The target, a membrane protein from Bacilli, posed a problem of mixed chemistry. Its site combined greasy helical surface with loops in which tryptophans and prolines lay beside arginines and an asparagine, so a binder had to cover nonpolar patches while accommodating their polar neighbors.

Target sequence: MCSSEYIETHRHLFDNGATRFQKFKPNVDYQDGLVGDDLGNSFWLSTKDADIIQEIGKGNNRLYETLLGFDEGYLEDGPLYRLDVSPEVVSQKGVSIPSSNEKGANSWWRPGGRTYPGNMPEGVMKDISTKKGEHIWSIVN

Starting minibinder, 81 residues: MSLVSFLKSLYREIYSESLPEALEEGISISEFSLMIGQEFLDFLKFLDKVTDDEELIEFIEEFEREVEEAEEELEEEEEQQ

In silico complex, binder last:
């Protein structure tokens, strides 16, 4: 169980925006769709951390897969899509720490709410619409 | 920021964030350093397979030496107990 101080510090990492990397192009024409799973949950990095990952990856999908915790080869040779939500959307929707504390190679490397092996803090946002008004999307590579 | 600069910062972060819990579980600093170092070294070697970065190769060589030193320190401590 994460401490209250950790949870509060973690949430503030997203005060300047949130960013999600994904394999599939956002379906901005689907008015009733939600980003992420069927319950409307989706996983995001702080935009600051996402900028770092994008810069160090230099268009190399194998490196992006590793840093973001995708299976090797998941992105194939296709584009990687990036979705950004503004600080205002983050404030309005809220962000929470993911409920799972999956462990990486040992019980200590992967504290809750972080990617493995990149160790990037993640936040869960709910009910982000697929339509353009709630996010901006771009292609990384 | 370069990949190696990111990786050095990542290692420091993982090490400092993980050490207190390891100590509470009764893991010595030497045992922890070897365990986390070996795991990070394995990760670095995997990265070397997917990117072509000369600075990374040099960092891996340096990091291998650090892991070897941690292993030697643990062996010395166990012999003294």
């Amino acid at each position: 169980m994460c401490s209250s101080e950790y949870i509060e510090t973690h949430r503030h990492l997203f005060d300047n925006g949130a960013t999600r990397f994904q394999k599939f192009k956002p379906n901005v024409d689907y008015q009733d769709g939600l980003v992420g799973d069927d319950l409307g949950n989706s996983f995001w990095l702080s935009t600051k951390d996402a900028d770092i990952i994008q810069e160090i990856g230099k268009g190399n999908n194998r490196l992006y897969e590793t840093l973001l915790g995708f299976d090797e080869g998941y992105l194939e040779d296709g584009p990687l899509y990036r979705l950004d939500v503004s600080p205002e959307v983050v404030s309005q929707k809220g962000v929470s720490i993911p409920s799972s504390n999956e462990k990486g190679a040992n019980s200590w490397w992967r504290p809750g709410g972080r990617t493995y092996p990149g160790n990037m803090p993640e936040g869960v946002m709910k009910d982000i619409s697929t339509k353009k008004g709630e996010h901006i999307w771009s292609i990384v590579n | 920021m370069s990949l190696v600069s990111f990786l050095k910062s990542l290692y420091r972060e993982i090490y400092s964030e993980s050490l207190p819990e390891a100590l509470e579980e009764g893991i010595s600093i030497s045992e922890f350093s070897l365990m986390i170092g070996q795991e990070f070294l394995d990760f670095l070697k995997f990265l070397d397979k997917v990117t072509d970065d000369e600075e990374l190769i040099e960092f891996i060589e340096e990091f291998e030496r650090e892991v070897e030193e941690a292993e030697e320190e643990l062996e010395e401590e166990e012999e003294q107990q």

All structures and binding outcomes here were computed, and none was measured. Target residues appear in three-letter form, such as Trp109, while binder residues are spelled out. Each mutant was compared with the parent sequence, the best design up to that point.

The first mutant changed leucine 3 to tyrosine, glutamate 17 to serine and glutamate 21 to isoleucine, all in the binder's first helix. Glutamate 17 had formed a salt bridge with Arg114 and a hydrogen bond with Asn119, while leucine 3 grazed Ile56 and Leu63, and glutamate 21 grazed Trp108. The combination was predicted to be severely damaging. No reliable binding pose emerged, so the lost salt bridge was only one suspect.

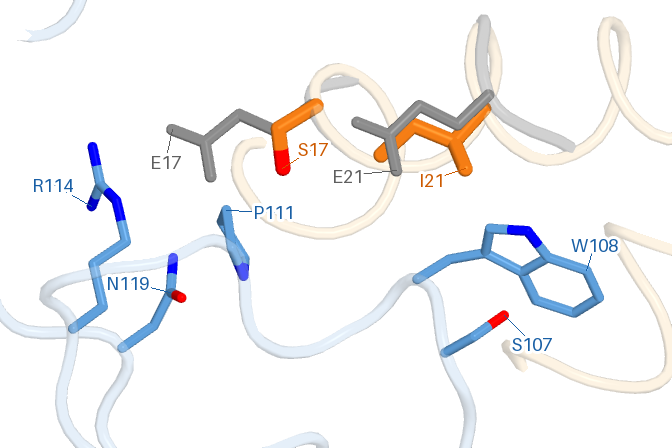
Glutamate 21 to isoleucine and glutamate 17 to serine, overlaid on the parent's pose near Trp108, Arg114 and Asn119, with old side chains gray, new ones orange and target residues blue. Only one of the repeated predictions is pictured each time, with dashes for its possible hydrogen bonds; a bond that most other predictions lack is treated as absent in the text.

Glutamate 21 to aspartate was then paired with phenylalanine 46 to tryptophan, replacing a second-helix ring that lay against Thr66 and Glu72. The prediction hardly moved. Aspartate brushed Lys103 instead of Trp108, and tryptophan kept only Thr66, so the larger ring apparently found nothing more to cover.

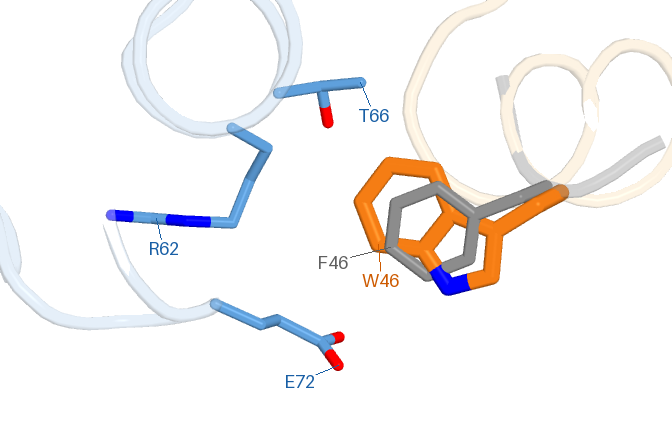
Phenylalanine 46 to tryptophan, with Arg62, Thr66 and Glu72.

Glutamate 39 to aspartate shortened a second-helix side chain that rested on Ala105 and Trp109. This was predicted to be harmless. Aspartate merely skimmed Asn106, suggesting that the original packing had contributed little.

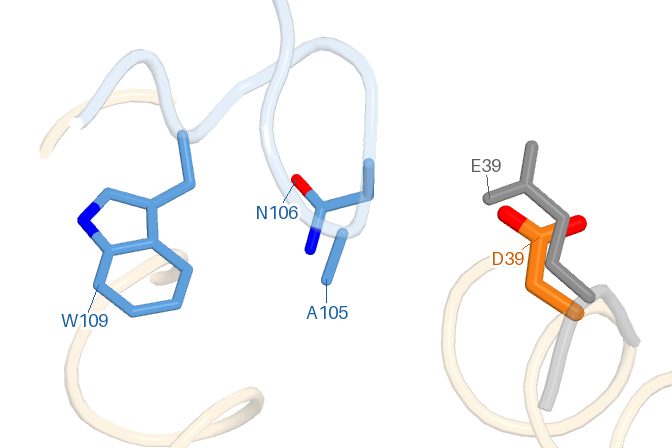
Glutamate 39 to aspartate, with Ala105, Asn106 and Trp109.

Methionine 1 to glutamine altered the residue whose backbone hydrogen-bonded to Glu55, and phenylalanine 46 to glutamate removed the ring from Thr66 and Glu72. The mutant ranked level with the parent sequence. The backbone bond, which needed no particular side chain, survived, while glutamate made little contact, implying that the ring was dispensable.

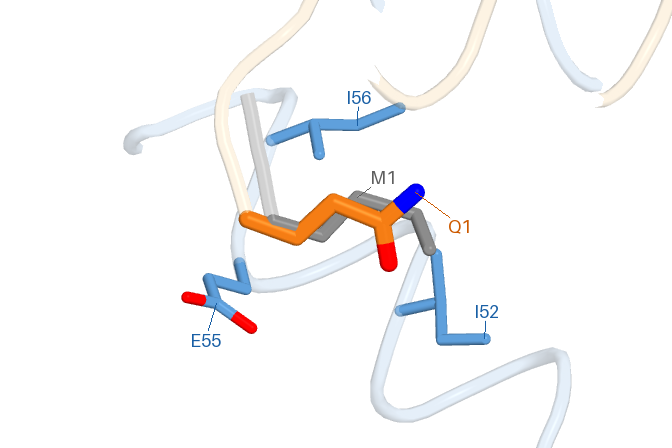
Methionine 1 to glutamine, with Ile52, Glu55 and Ile56.

Isoleucine 14 to threonine came with phenylalanine 63 to leucine. The isoleucine, in the first helix, had touched Trp109 and Asn119; the phenylalanine, in the third, had no lasting target contact. The pair came out ahead in the prediction and became the parent sequence. The pose shifted, and threonine lay against Arg114 and Asn119, hydrogen-bonding to the arginine. A hydroxyl plausibly suited these polar neighbors, although leucine 63, still off the interface, could have contributed indirectly.

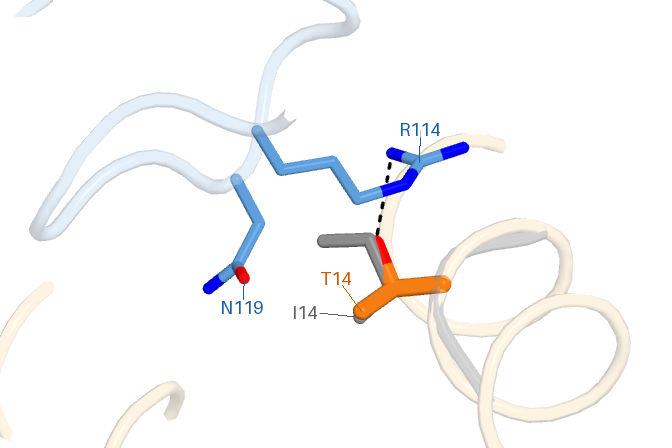
Isoleucine 14 to threonine, with Arg114 and Asn119 and the old binder overlaid on the new pose.

Phenylalanine 46 to arginine replaced a ring that now touched only Thr66. It was predicted to improve binding and was carried forward. Arginine lightly brushed Thr66, Tyr116 and Pro117, and isoleucine 36 reached Pro111. With no new salt bridge, the contacts did not clearly explain the gain.

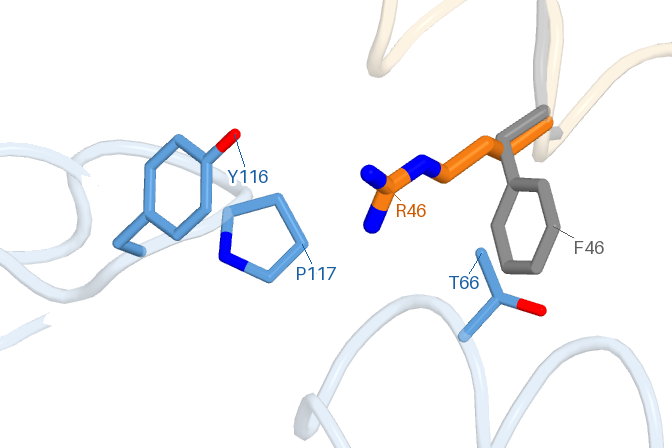
Phenylalanine 46 to arginine, with Thr66, Tyr116 and Pro117.

The next mutant combined threonine 14 to isoleucine, alanine 22 to proline and glutamate 24 to lysine. Threonine had bonded to Arg114, alanine had rested on Trp109, and glutamate had no steady partner. It ranked worse. Isoleucine retained only Asn119, and proline moved onto Trp108. Either the missing hydroxyl or proline's tendency to disrupt helices could have been responsible.

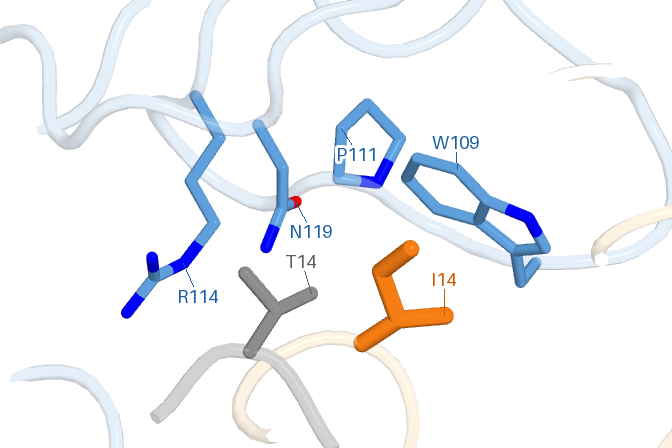
Threonine 14 to isoleucine, with Trp109, Pro111, Arg114 and Asn119.

Leucine 10 to methionine changed a first-helix residue nestled against Asn119 and Met120, while glutamate 21 to lysine changed one that now hydrogen-bonded to Ser3 and touched Tyr6. Both together were predicted to be tolerated, without advantage. Lysine turned to Trp108, and methionine stayed on Met120, probably because a flexible nonpolar chain could fill leucine's space.

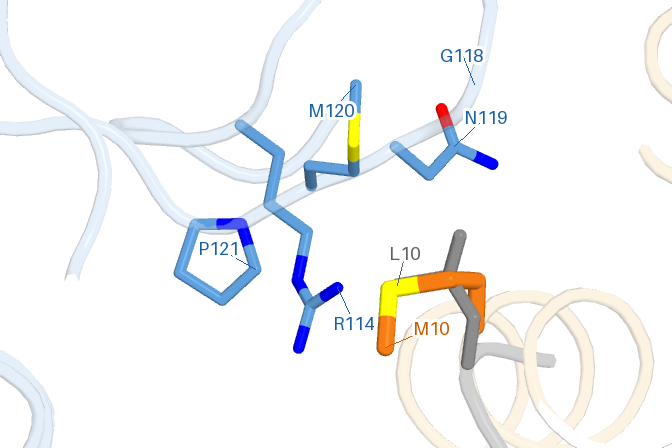
Leucine 10 to methionine, with Gly118, Asn119 and Met120.

Leucine 10 to phenylalanine put a ring at the same spot by Asn119 and Met120, alongside glutamate 24 to valine away from the interface. This mutant came out behind in the prediction. The ring added Gly118, but the pose shifted and threonine 14 lost Arg114, hinting at crowding, though valine's role was not separated.

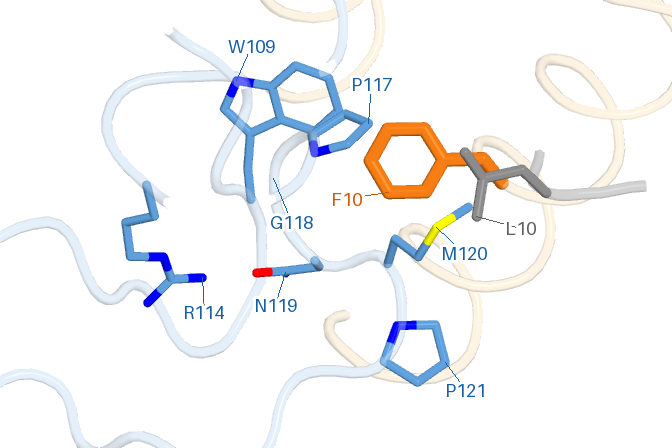
Leucine 10 to phenylalanine, with Arg114, Gly118, Asn119 and Met120.

Serine 18 to tryptophan, glutamate 21 to leucine and glutamate 39 to glutamine arrived together. Serine had touched Trp109 and Pro111, glutamate 21 had engaged Ser3 and Tyr6, and glutamate 39 had lain on Tyr116 and formed a salt bridge with Arg110. The set was predicted to be advantageous and became the parent sequence. Tryptophan hydrogen-bonded to Tyr6 and spread across it, Trp109, Arg110, Pro111 and Arg114. Leucine covered Tyr6, Trp109 and Pro111, while glutamine hydrogen-bonded to Asn119 and the Pro117 backbone. Burying the target's rings probably helped, as might an amide able to donate to a backbone carbonyl, but no mutation could be credited individually.

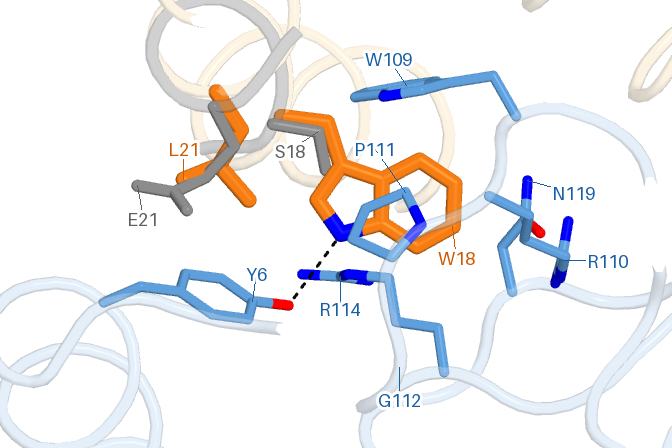
Serine 18 to tryptophan and glutamate 21 to leucine, with Tyr6, Trp109, Arg110, Pro111 and Arg114.

Leucine 3 to glutamine, isoleucine 27 to alanine and phenylalanine 40 to leucine followed. The old residues had, respectively, covered Ile56, reached Trp109 from the loop between helices, and grazed Gly118 and Asn119. The mutant ranked far worse. Glutamine remained on Ile56, but the other positions lost contact and tryptophan 18 lost its bond to Tyr6. Reduced nonpolar coverage was a plausible shared cause.

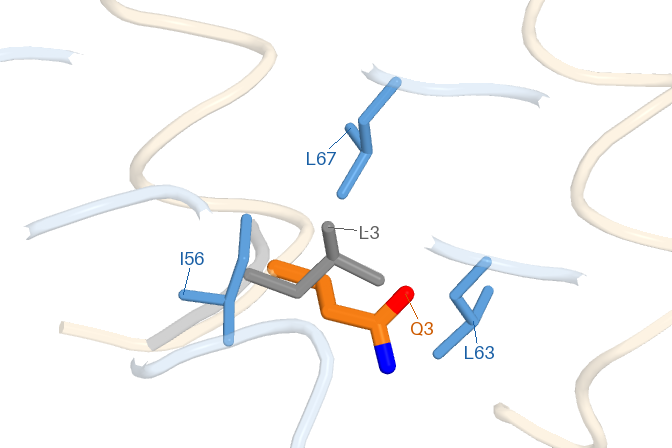
Leucine 3 to glutamine, with Ile56, Leu63 and Leu67.

Serine 2 to alanine and phenylalanine 40 to tyrosine altered glancing contacts, with Ile56 and with Gly118 and Asn119 respectively, while arginine 46 to methionine replaced a chain lying on Pro117. The predicted effect was neutral. The glancing contacts persisted, and methionine touched Thr66 and Pro117, suggesting that a long flexible chain could serve without arginine's charge.

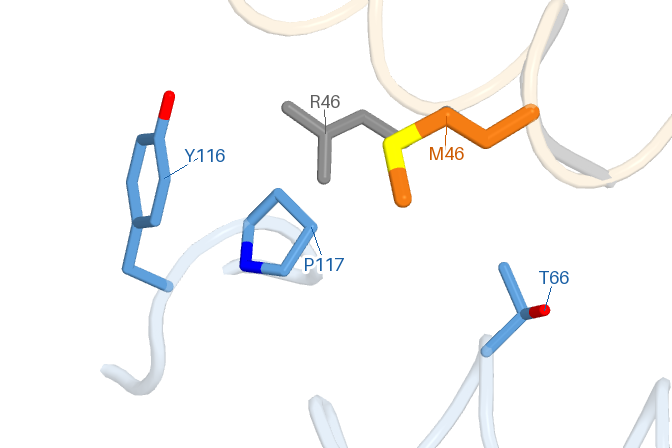
Arginine 46 to methionine, with Thr66, Tyr116 and Pro117.

Glutamate 17 to asparagine was combined with leucine 47 to glutamine. The glutamate had engaged Tyr6, His10 and Arg114; the leucine, in the second helix, had covered Thr66 and Leu67. The pair was predicted to impair binding. Asparagine only skimmed Tyr6 and Arg114, while glutamine kept leucine's neighbors and hydrogen-bonded to Thr66. That bond apparently could not repay the lost salt bridge, the reduced hydrophobicity, or both.

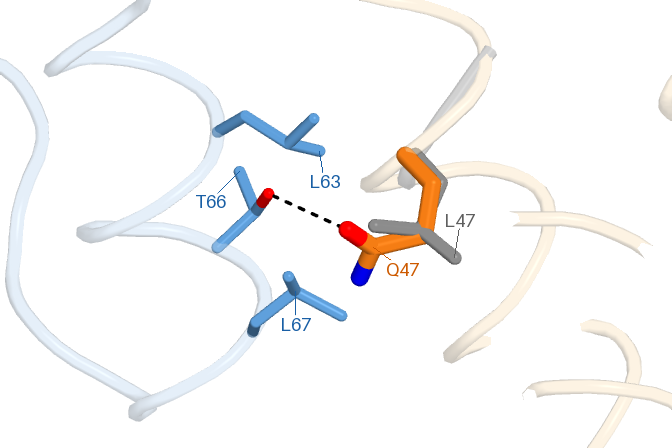
Leucine 47 to glutamine, with Leu63, Thr66 and Leu67.

Leucine 3 to glutamate placed a charge at Ile56, and phenylalanine 43 to glutamine removed a second-helix ring spanning Thr66, Leu67, Pro117 and Gly118. The prediction put this mutant far behind. Glutamate stayed on Ile56, and glutamine bonded to the Gly118 backbone but lost Leu67. Both probably paid a price for burying polar groups against nonpolar surface.

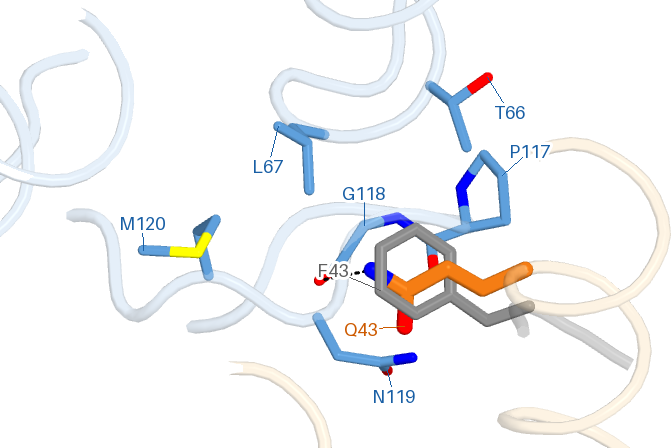
Phenylalanine 43 to glutamine, with Thr66, Leu67, Pro117 and Gly118.

Another mutant carried threonine 14 to asparagine, alanine 22 to serine and leucine 47 to tyrosine, at positions touching Arg114 and Asn119, Trp109, and Thr66 and Leu67, respectively. It was predicted to be very harmful. Asparagine moved to Trp109, serine grazed Trp108, and tyrosine added Leu63, while glutamate 17 and tryptophan 18 lost hydrogen bonds. The bulky tyrosine may have unseated the binder.

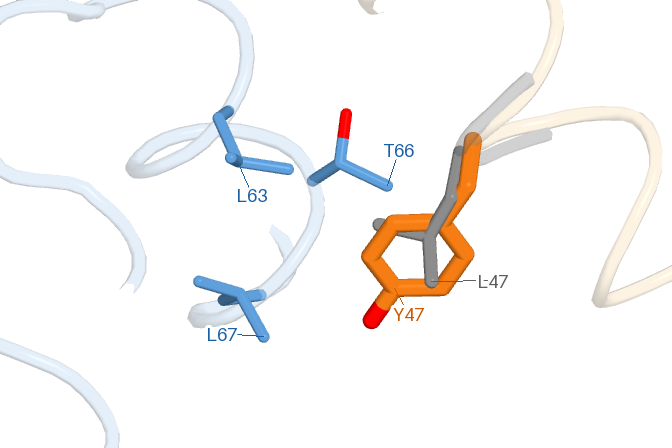
Leucine 47 to tyrosine, with Leu63, Thr66 and Leu67.

Methionine 35 to leucine, isoleucine 36 to threonine and phenylalanine 43 to isoleucine all fell in the second helix. Methionine had covered Trp108 and Trp109, isoleucine had brushed Asn119, and phenylalanine had bridged from Thr66 and Leu67 to Pro117 and Gly118. The mutant ranked worse. Leucine scarcely reached the tryptophans, threonine lost contact, and isoleucine 43 kept only Pro117, suggesting that reach mattered as well as hydrophobicity.

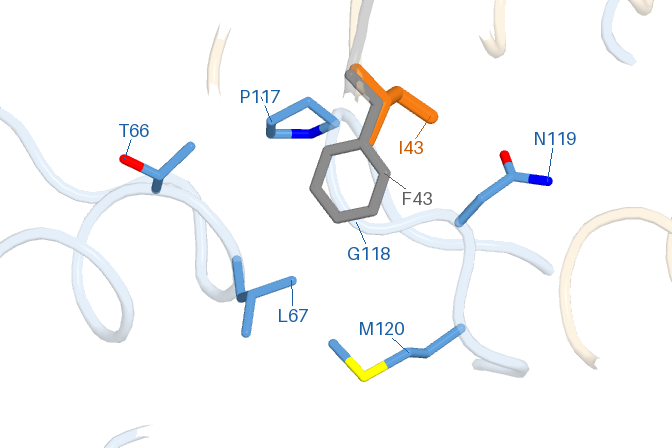
Phenylalanine 43 to isoleucine, with Thr66, Leu67, Pro117 and Gly118.

Leucine 10 to tryptophan, made alone, enlarged the side chain resting on Met120. It was predicted to impair binding sharply. Tryptophan contacted the stretch from Gly118 to Pro121 and bonded to the Gly118 backbone, yet tryptophan 18 lost its bond to Tyr6, and leucine 21 left Trp109 and Pro111. As with phenylalanine, local bulk seemed to disturb contacts farther along the helix.

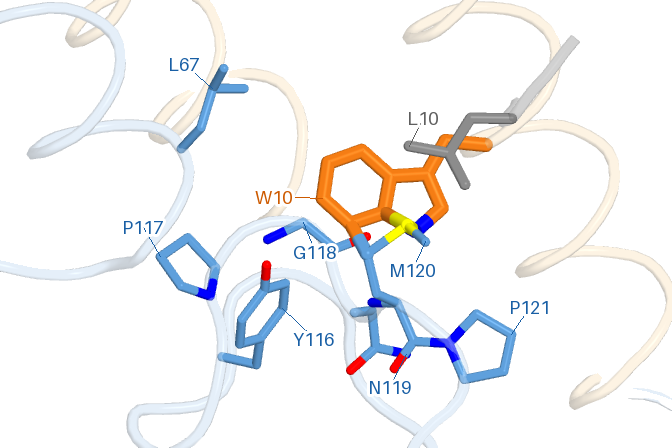
Leucine 10 to tryptophan, with Gly118, Asn119, Met120 and Pro121.

Threonine 14 to asparagine, by itself, replaced the hydroxyl bonded to Arg114. It was predicted to be harmless. Asparagine lay against Arg114 and Asn119 and bonded to the latter, so either small polar residue apparently fitted. This shifted suspicion for the earlier loss toward serine 22, tyrosine 47 or the combination.

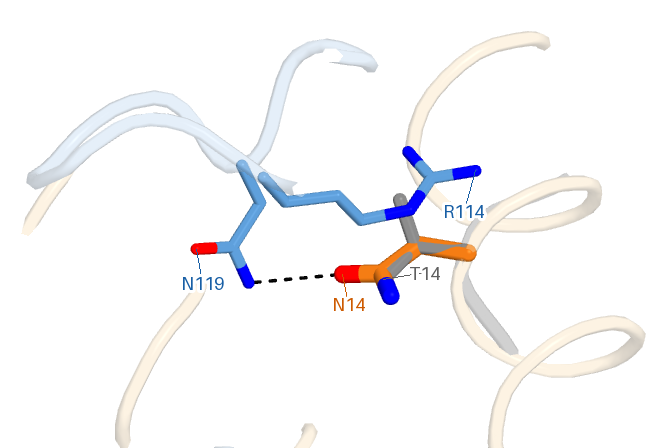
Threonine 14 to asparagine, with Arg114 and Asn119.

The best design carried threonine 14, tryptophan 18, leucine 21, glutamine 39, arginine 46 and leucine 63. It ranked far better than the start, with a confidently predicted interface.

Final sequence: MSLVSFLKSLYRETYSEWLPLALEEGISISEFSLMIGQQFLDFLKRLDKVTDDEELIEFIEELEREVEEAEEELEEEEEQQ

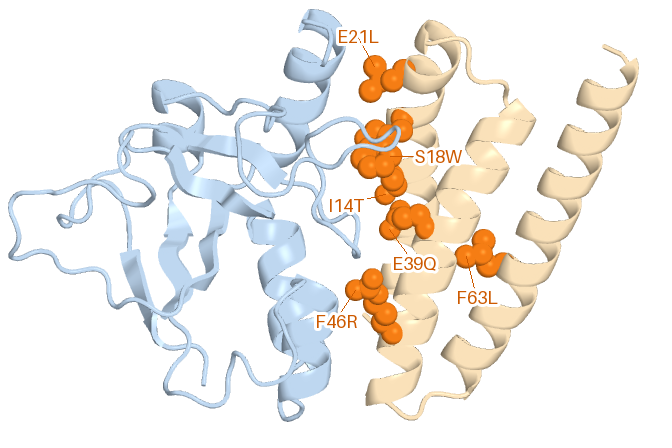
The final complex, with the target pale blue, the binder pale orange and side chains that differ from the start as orange spheres.

For this target, the predictions favored nonpolar coverage with a few well-placed polar groups, although much of the evidence came from combined mutations. Leucine 3 and phenylalanine 6 covered the Ile56 patch, leucine or methionine at 10 met Met120, and phenylalanine 43 and leucine 47 covered Thr66 and Leu67. Tryptophan 18 and leucine 21 lay on Tyr6, Trp109 and Pro111, with isoleucine 27 and methionine 35 also reaching Trp109. Around Arg114 and Asn119, the favored design offered a small polar residue at 14, glutamate at 17 and glutamine at 39, while position 46 did best with a long flexible chain. The predictions argued against rings at 10, replacing leucine 3 or 47 with polar or bulkier residues, shortening glutamate 17, and giving up the ring at 43, even when a substitute offered a new hydrogen bond.